# A nanobody against a SnoaL-like domain protein

The target, a SnoaL-like domain-containing protein from Pseudomonadota: MVTTEHLDAYLNAMGNRHVEGLEAYMADNVILSSPIVPVPFEGKELVFQIVSRLLETIDDFELKLLFRDGADFVAVFTIKFGDHIIDGMDHMHLDDMGFIDSMTVAWRPLASVVAVQQKLAPKLGGKPMQLVPLE

The starting nanobody: QVQLVESGGGLVQAGGSLRLSCAASGSTSGITTMGWYRQAPGKERELVAAIVLEYGITYYADSVKGRFTISRDNAKNTVYLQMNSLKPEDTAVYYCAARNVYRRERYWGQGTQVTVSS

The two are predicted to dock like this:
Amino acid sequence: MVTTEHLDAYLNAMGNRHVEGLEAYMADNVILSSPIVPVPFEGKELVFQIVSRLLETIDDFELKLLFRDGADFVAVFTIKFGDHIIDGMDHMHLDDMGFIDSMTVAWRPLASVVAVQQKLAPKLGGKPMQLVPLE
Amino acid sequence: QVQLVESGGGLVQAGGSLRLSCAASGSTSGITTMGWYRQAPGKERELVAAIVLEYGITYYADSVKGRFTISRDNAKNTVYLQMNSLKPEDTAVYYCAARNVYRRERYWGQGTQVTVSS
């Protein structure tokens, strides 16, 4: 049974929006698949920066449920950002040492995800996007 | 097979600037991320800056934020590191790195020496 010490500390830090030390819970080769950019991010340094900028951007993170099957976990949570409430489900995998080595992030609704993207992307060197109705 | 060739290293006085270049050649269509690592004598190799090529998302180490800028020219499969306000602590061999996240492949350049004198 893989230890959950790092995962539990990671989720607690997310809920308190404490960025300091978050990278210590991740494997060096961690992969993050974001709800916005189709190319996964690899490497503890880049992933930590992305999570850090996210925590600086949002108003609140609240864990609701945590499901487990072996080394695979699904955290169900909400994010608050201004008037937006995002429902999220992250699939996280732990390596044999109990470090997070994979995170796949799924958020809804799309309009709220885009609202967060508009504030987050410039902090990461990216461009803000917007939704536009088709004719 | 990917080859990475760095250029632009050298000797510079503190407060000066250098621009590093890294040109990728070979089977480059699958490269998703490029970046720069550095290694000073007796220290671990550390990631300095990285850029996700298609989307332009960047990473910078805290020690270089505001002084270094990574950029890309995707048509030339080339990334650049503009290094301003250089400090003696920036002295290191700088290595270009490229990554195909989907294949879990990473490629390294041979490195270029940057020396910042007081």

The target's site includes a loop from Val37 to Glu42, a helical face bearing Glu45, Leu46, Gln49, Ile50 and Arg53, and a patch around Leu124. Every mutation is in the binder, numbered sequentially rather than by an antibody scheme. All structures and changes in binding come from computer predictions, not measurements.

## CDR2 and the surface around Phe41

How does V52A/Y59G/R104K compare with the starting design?

Result: It is predicted to be severely damaging, with no reliable binding pose. Originally, CDR2's Val52 rests on target Phe41 and Tyr59 lies against target Glu45, Leu46 and Gln49, while CDR3's Arg104 only grazes target Ile31. Shrinking both CDR2 side chains probably removes needed packing.

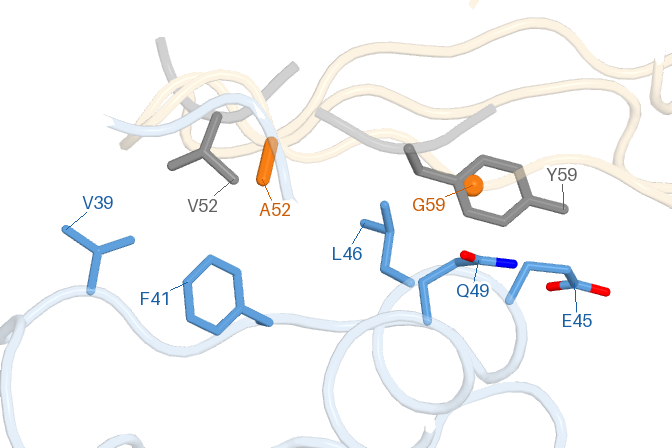
Y59G and V52A near target Phe41, Glu45, Leu46 and Gln49, with old side chains gray, new ones orange and target residues blue. In every panel, a dashed line is a polar contact in that particular model; the text counts only contacts that most of the models share.

What does E54M/I57F/V101R do to the starting design?

Result: Heavy damage is predicted, and the model cannot place the binder with confidence. Glu54 in CDR2 has no stable contact to lose, but Ile57 meets target Phe41, and CDR3's Val101 meets target Pro40 and Glu42. Bulkier replacements may crowd either spot.

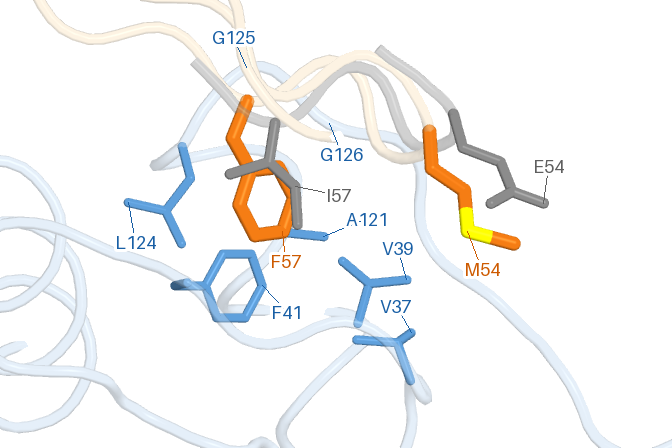
I57F and E54M with target Val37, Val39, Phe41 and Leu124.

How does T32R/Y55F/Y102F fare?

Result: This variant is also predicted to be very damaging, leaving no dependable pose. All three original residues touch the target loop: CDR1's Thr32 at Val39, CDR2's Tyr55 along Val37 to Val39, and CDR3's Tyr102 at Pro40. The long, charged arginine may fit poorly, or a lost hydroxyl may matter.

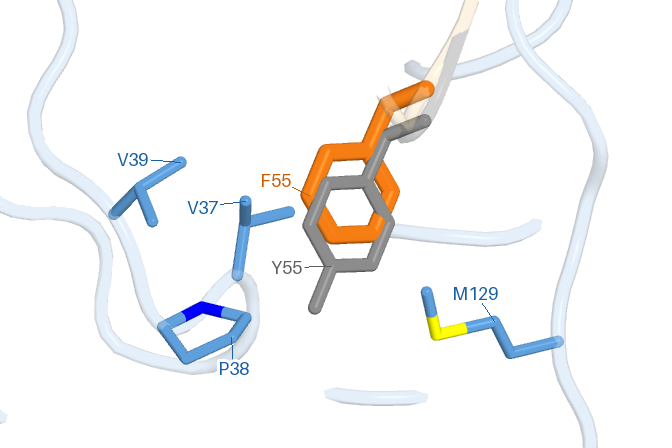
Y55F beside target Val37, Pro38, Val39 and Met129.

## CDR3 beside Pro40 and Glu42

What follows from R99K/V101M/R104V, all in CDR3?

Result: The prediction is strongly damaging, with no convincing complex. In the starting design, binder Arg99 forms a salt bridge with target Glu42. Lysine keeps the charge but shortens the reach, methionine lengthens position 101, and valine removes the charge at 104. Their effects cannot be separated.

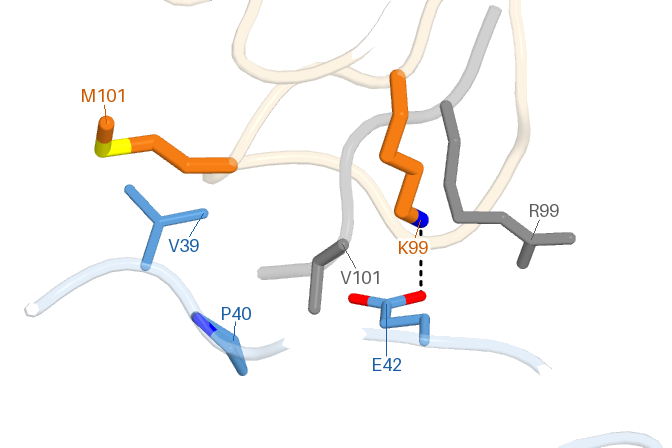
R99K and V101M near target Val39, Pro40 and Glu42.

What is the effect of T33S/V101T/Y102A?

Result: It is predicted to be tolerated, about level with the starting design, which remains the running best. Binder position 33 has no lasting contact either way. Thr101, shaped like valine, keeps the packing on target Pro40 and Glu42 and adds a hydrogen bond to Glu42. Ala102 gives up tyrosine's contact with Pro40, while binder Tyr55 and Arg104 gain hydrogen bonds to the target backbone. Gains and losses may cancel.

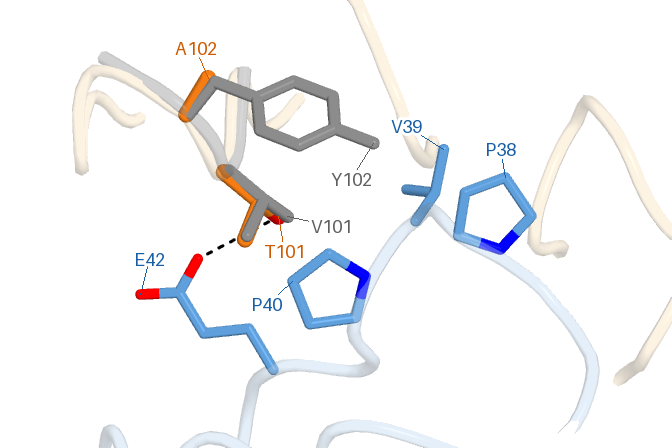
V101T and Y102A beside target Pro38, Val39, Pro40 and Glu42.

## The helical face and the adjoining loop

How does the starting design respond to Y59E/V101A?

Result: The pair is predicted to be highly damaging, and no trustworthy pose emerges. Glutamate replaces the binder's aromatic ring with a negative charge near target Glu45 and the nonpolar Leu46, plausibly a poor match. Alanine also offers target Pro40 less surface than valine does.

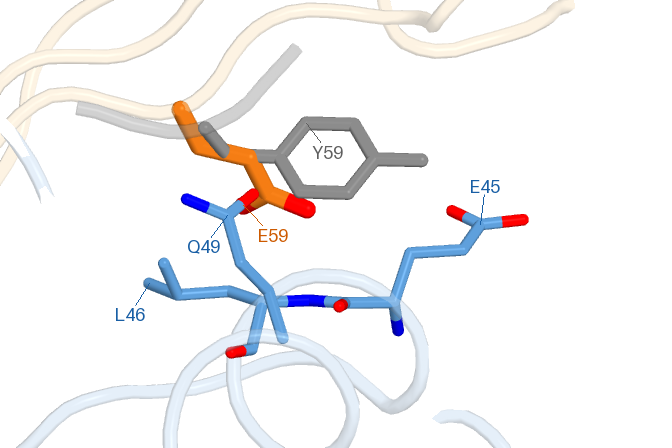
Y59E facing target Glu45, Leu46 and Gln49.

What happens with G56Y/Y59T/R104N?

Result: A large damaging effect is predicted, again without a settled pose. CDR2's Gly56 lightly brushes target Leu124 to Gly126, where a tyrosine may lack room. Threonine probably cannot cover the helix as Tyr59 does, and asparagine shortens position 104.

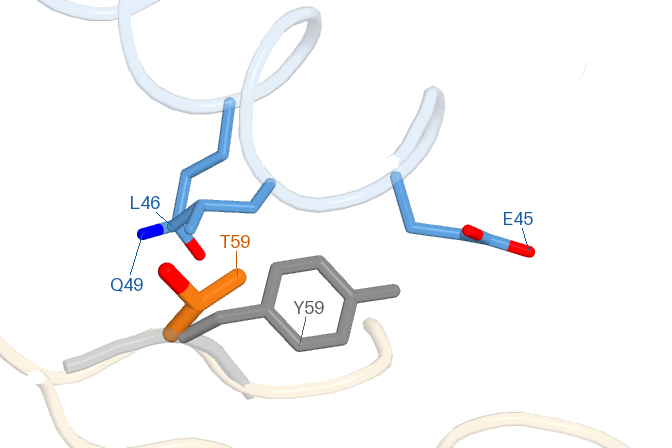
Y59T, overlaid on the earlier design's pose, with target Glu45, Leu46 and Gln49.

Where does R99P/Y102F stand against the running best?

Result: These mutations are predicted to be tolerated, with no clear gain, and are not kept. Binder Pro99 still touches target Glu42 but cannot form a salt bridge, and Phe102 loses steady contact with target Pro40. Binder Arg106 now pairs with Glu42, and Arg104 hydrogen-bonds to the backbone of target Asn29 and Asp101, which may compensate.

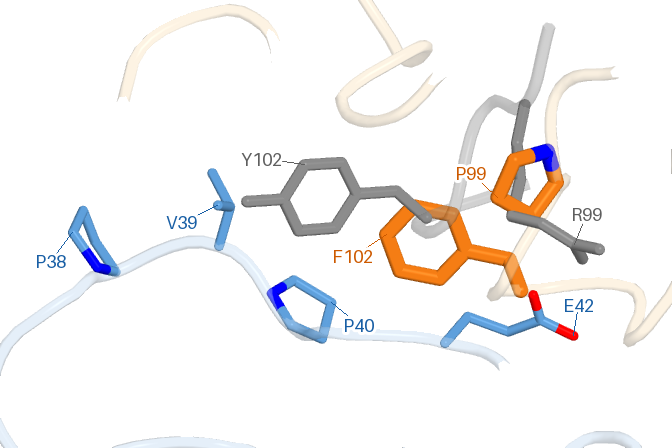
R99P and Y102F near target Pro38, Val39, Pro40 and Glu42.

What about Y59T/Y102F?

Result: The combination is predicted to be very damaging, with no credible pose. Because Y102F is tolerated alongside R99P, suspicion falls on Y59T, which takes the binder's ring away from target Glu45, Leu46 and Gln49.

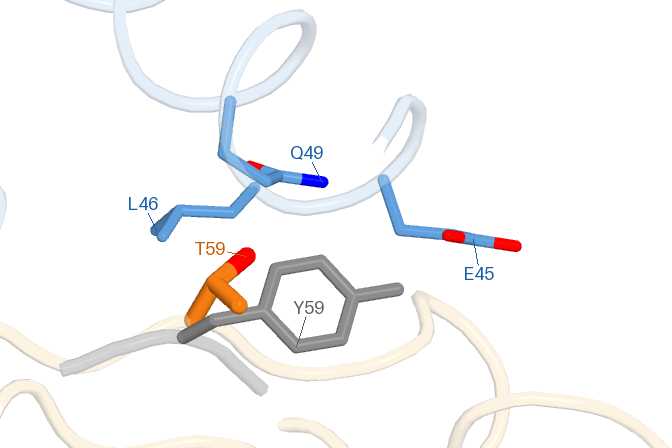
Y59T opposite target Glu45, Leu46 and Gln49.

How does E54L/Y59N perform?

Result: Severe damage is predicted, and the binder's placement is uncertain. Since binder Glu54 has no regular target partner, the likelier cause is the small, polar asparagine replacing Tyr59 against the helix.

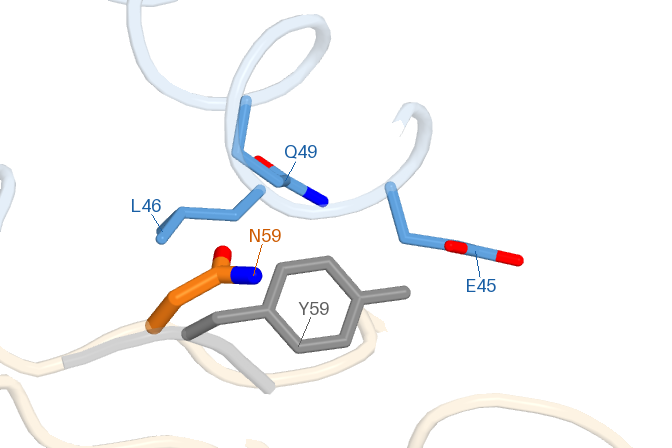
Y59N next to target Glu45, Leu46 and Gln49.

What does I57L/Y59F change?

Result: It is predicted to be advantageous and becomes the running best. Binder Leu57 keeps target Phe41 and adds Leu124. Phe59 leaves target Glu45, retains Leu46 and Gln49, and reaches Phe41, Ile50 and Leu124. Without its hydroxyl, the ring seems to settle into a more hydrophobic patch, although binder Thr58 loses its backbone hydrogen bond to target Gln49. Neither mutation is tested alone.

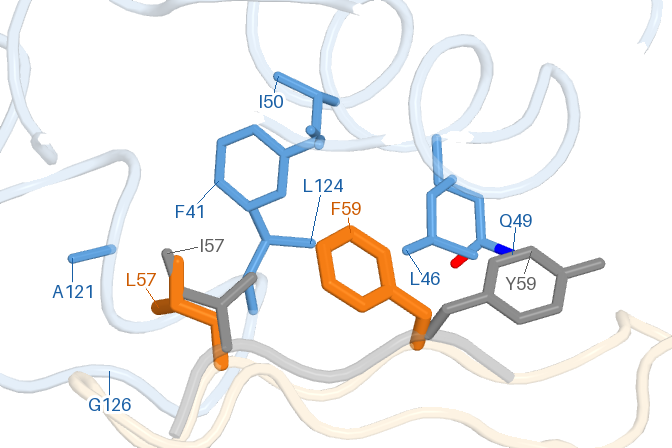
Y59F and I57L among target Phe41, Leu46, Gln49, Ile50 and Leu124.

## The loop's edges and Leu124

What does Y55N/Y102F/R104L do to this new running best?

Result: The variant is predicted to be strongly damaging and yields no reliable pose. In the running best, binder Tyr55 covers target Val37 and Pro38, and Tyr102 covers Val39 and Pro40. Binder Arg104 touches target Ile31, hydrogen-bonds to the Asn29 backbone and forms a salt bridge with Glu42. Leucine can make neither polar interaction and asparagine removes the ring at 55, so either could contribute.

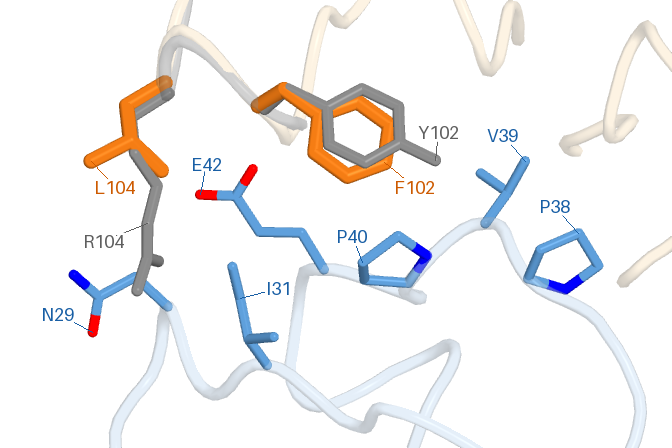
R104L and Y102F, overlaid on the earlier design's pose, with target Asn29, Ile31, Pro40 and Glu42.

How does L57I/V101T/Y102R compare with the running best?

Result: The prediction is advantageous, and all three mutations carry forward. The restored binder Ile57 holds target Phe41 and Leu124 and adds Val37. Binder Thr101 hydrogen-bonds to the backbone of target Pro40 and packs against Pro40 and Glu42. Binder Arg102 preserves the contacts with target Val39 and Pro40 while bonding to the Pro38 backbone. Proline-rich loops often leave carbonyls free, which may explain why these hydrogen-bond donors suit this one, though credit belongs to the set.

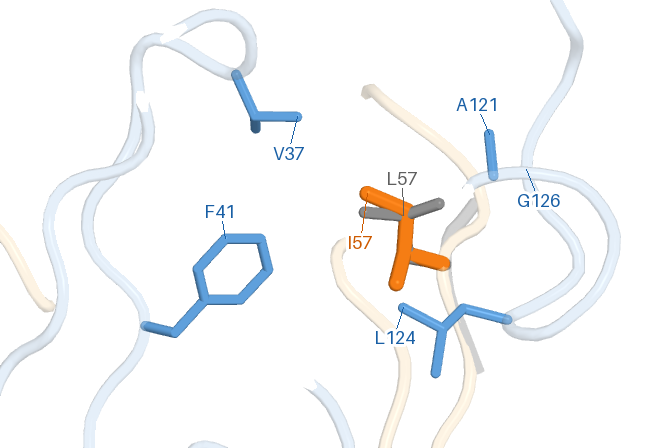
L57I near target Val37, Phe41 and Leu124.

What comes of adding T33M/T58M/R99Y?

Result: It is predicted to be severely damaging despite extra contacts. Binder Thr33 only skims target Leu46, whereas Met33 packs against Leu46 and Phe41. Met58 keeps the binder's backbone pairing with target Leu124 and extends it to Gly125. Binder Tyr99 touches target Glu42 but loses the salt bridge. That loss may matter, but R99P/Y102F tolerates it when Arg106 steps in, and the contacts do not fully explain the drop.

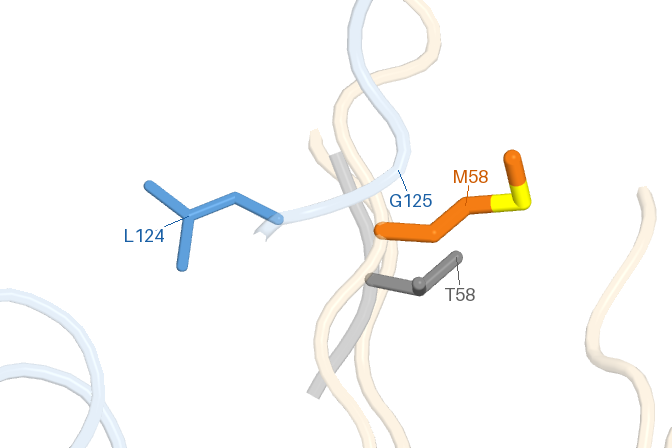
T58M beside target Leu124 and Gly125.

And how does F59Y/T101P fare?

Result: It is predicted to be damaging, so the running best stands. Binder Tyr59 returns toward target Glu45, abandoning Phe41, Ile50 and Leu124. Binder Pro101 keeps its packing but cannot hydrogen-bond to target Pro40. Binder Leu47 and Ala50 also lose target Leu46, and new polar contacts elsewhere apparently do not make up the difference.

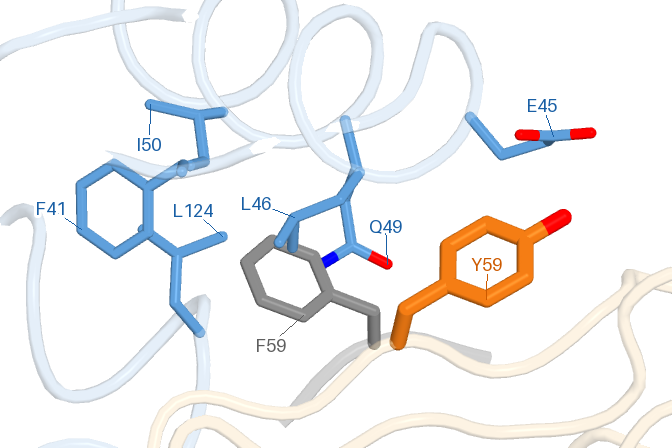
F59Y with target Phe41, Glu45, Leu46, Gln49, Ile50 and Leu124.

## What this target wants

The best design carries Y59F/V101T/Y102R: QVQLVESGGGLVQAGGSLRLSCAASGSTSGITTMGWYRQAPGKERELVAAIVLEYGITFYADSVKGRFTISRDNAKNTVYLQMNSLKPEDTAVYYCAARNTRRRERYWGQGTQVTVSS

It is predicted to bind far better than the starting design, with moderate confidence in the modelled interface.

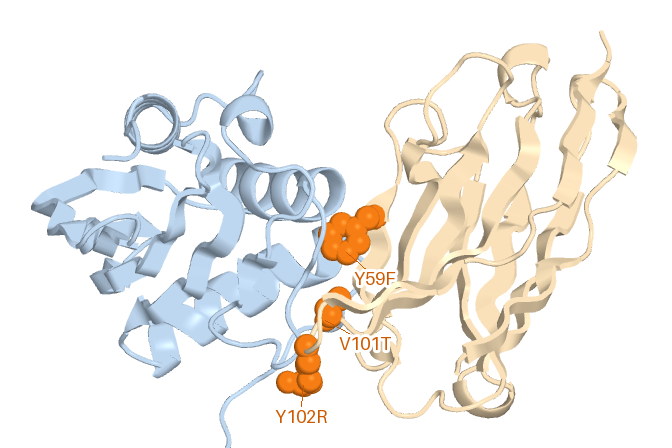
The final complex, with the target pale blue, the binder pale orange and side chains that differ from the start as orange spheres.

The predictions favor a hydrophobic CDR2 core. Binder position 59 suits an aromatic ring, preferably phenylalanine, against target Phe41, Leu46, Ile50 and Leu124. Isoleucine or leucine fits at 57, supported by Val52 and Tyr55, while binder Thr58 pairs its backbone with target Leu124.

In CDR3, the predictions favor hydrogen-bond donors: Thr101 and Arg102 for the backbone of the target loop, Arg104 for the backbone of target Asn29 and Asp101, and an arginine, here Arg99, to pair with target Glu42.

They argue most consistently against small or acidic side chains at binder position 59. Variants that replace Tyr55 or Arg104, or put a long side chain at 101, also fare badly, though always alongside other mutations.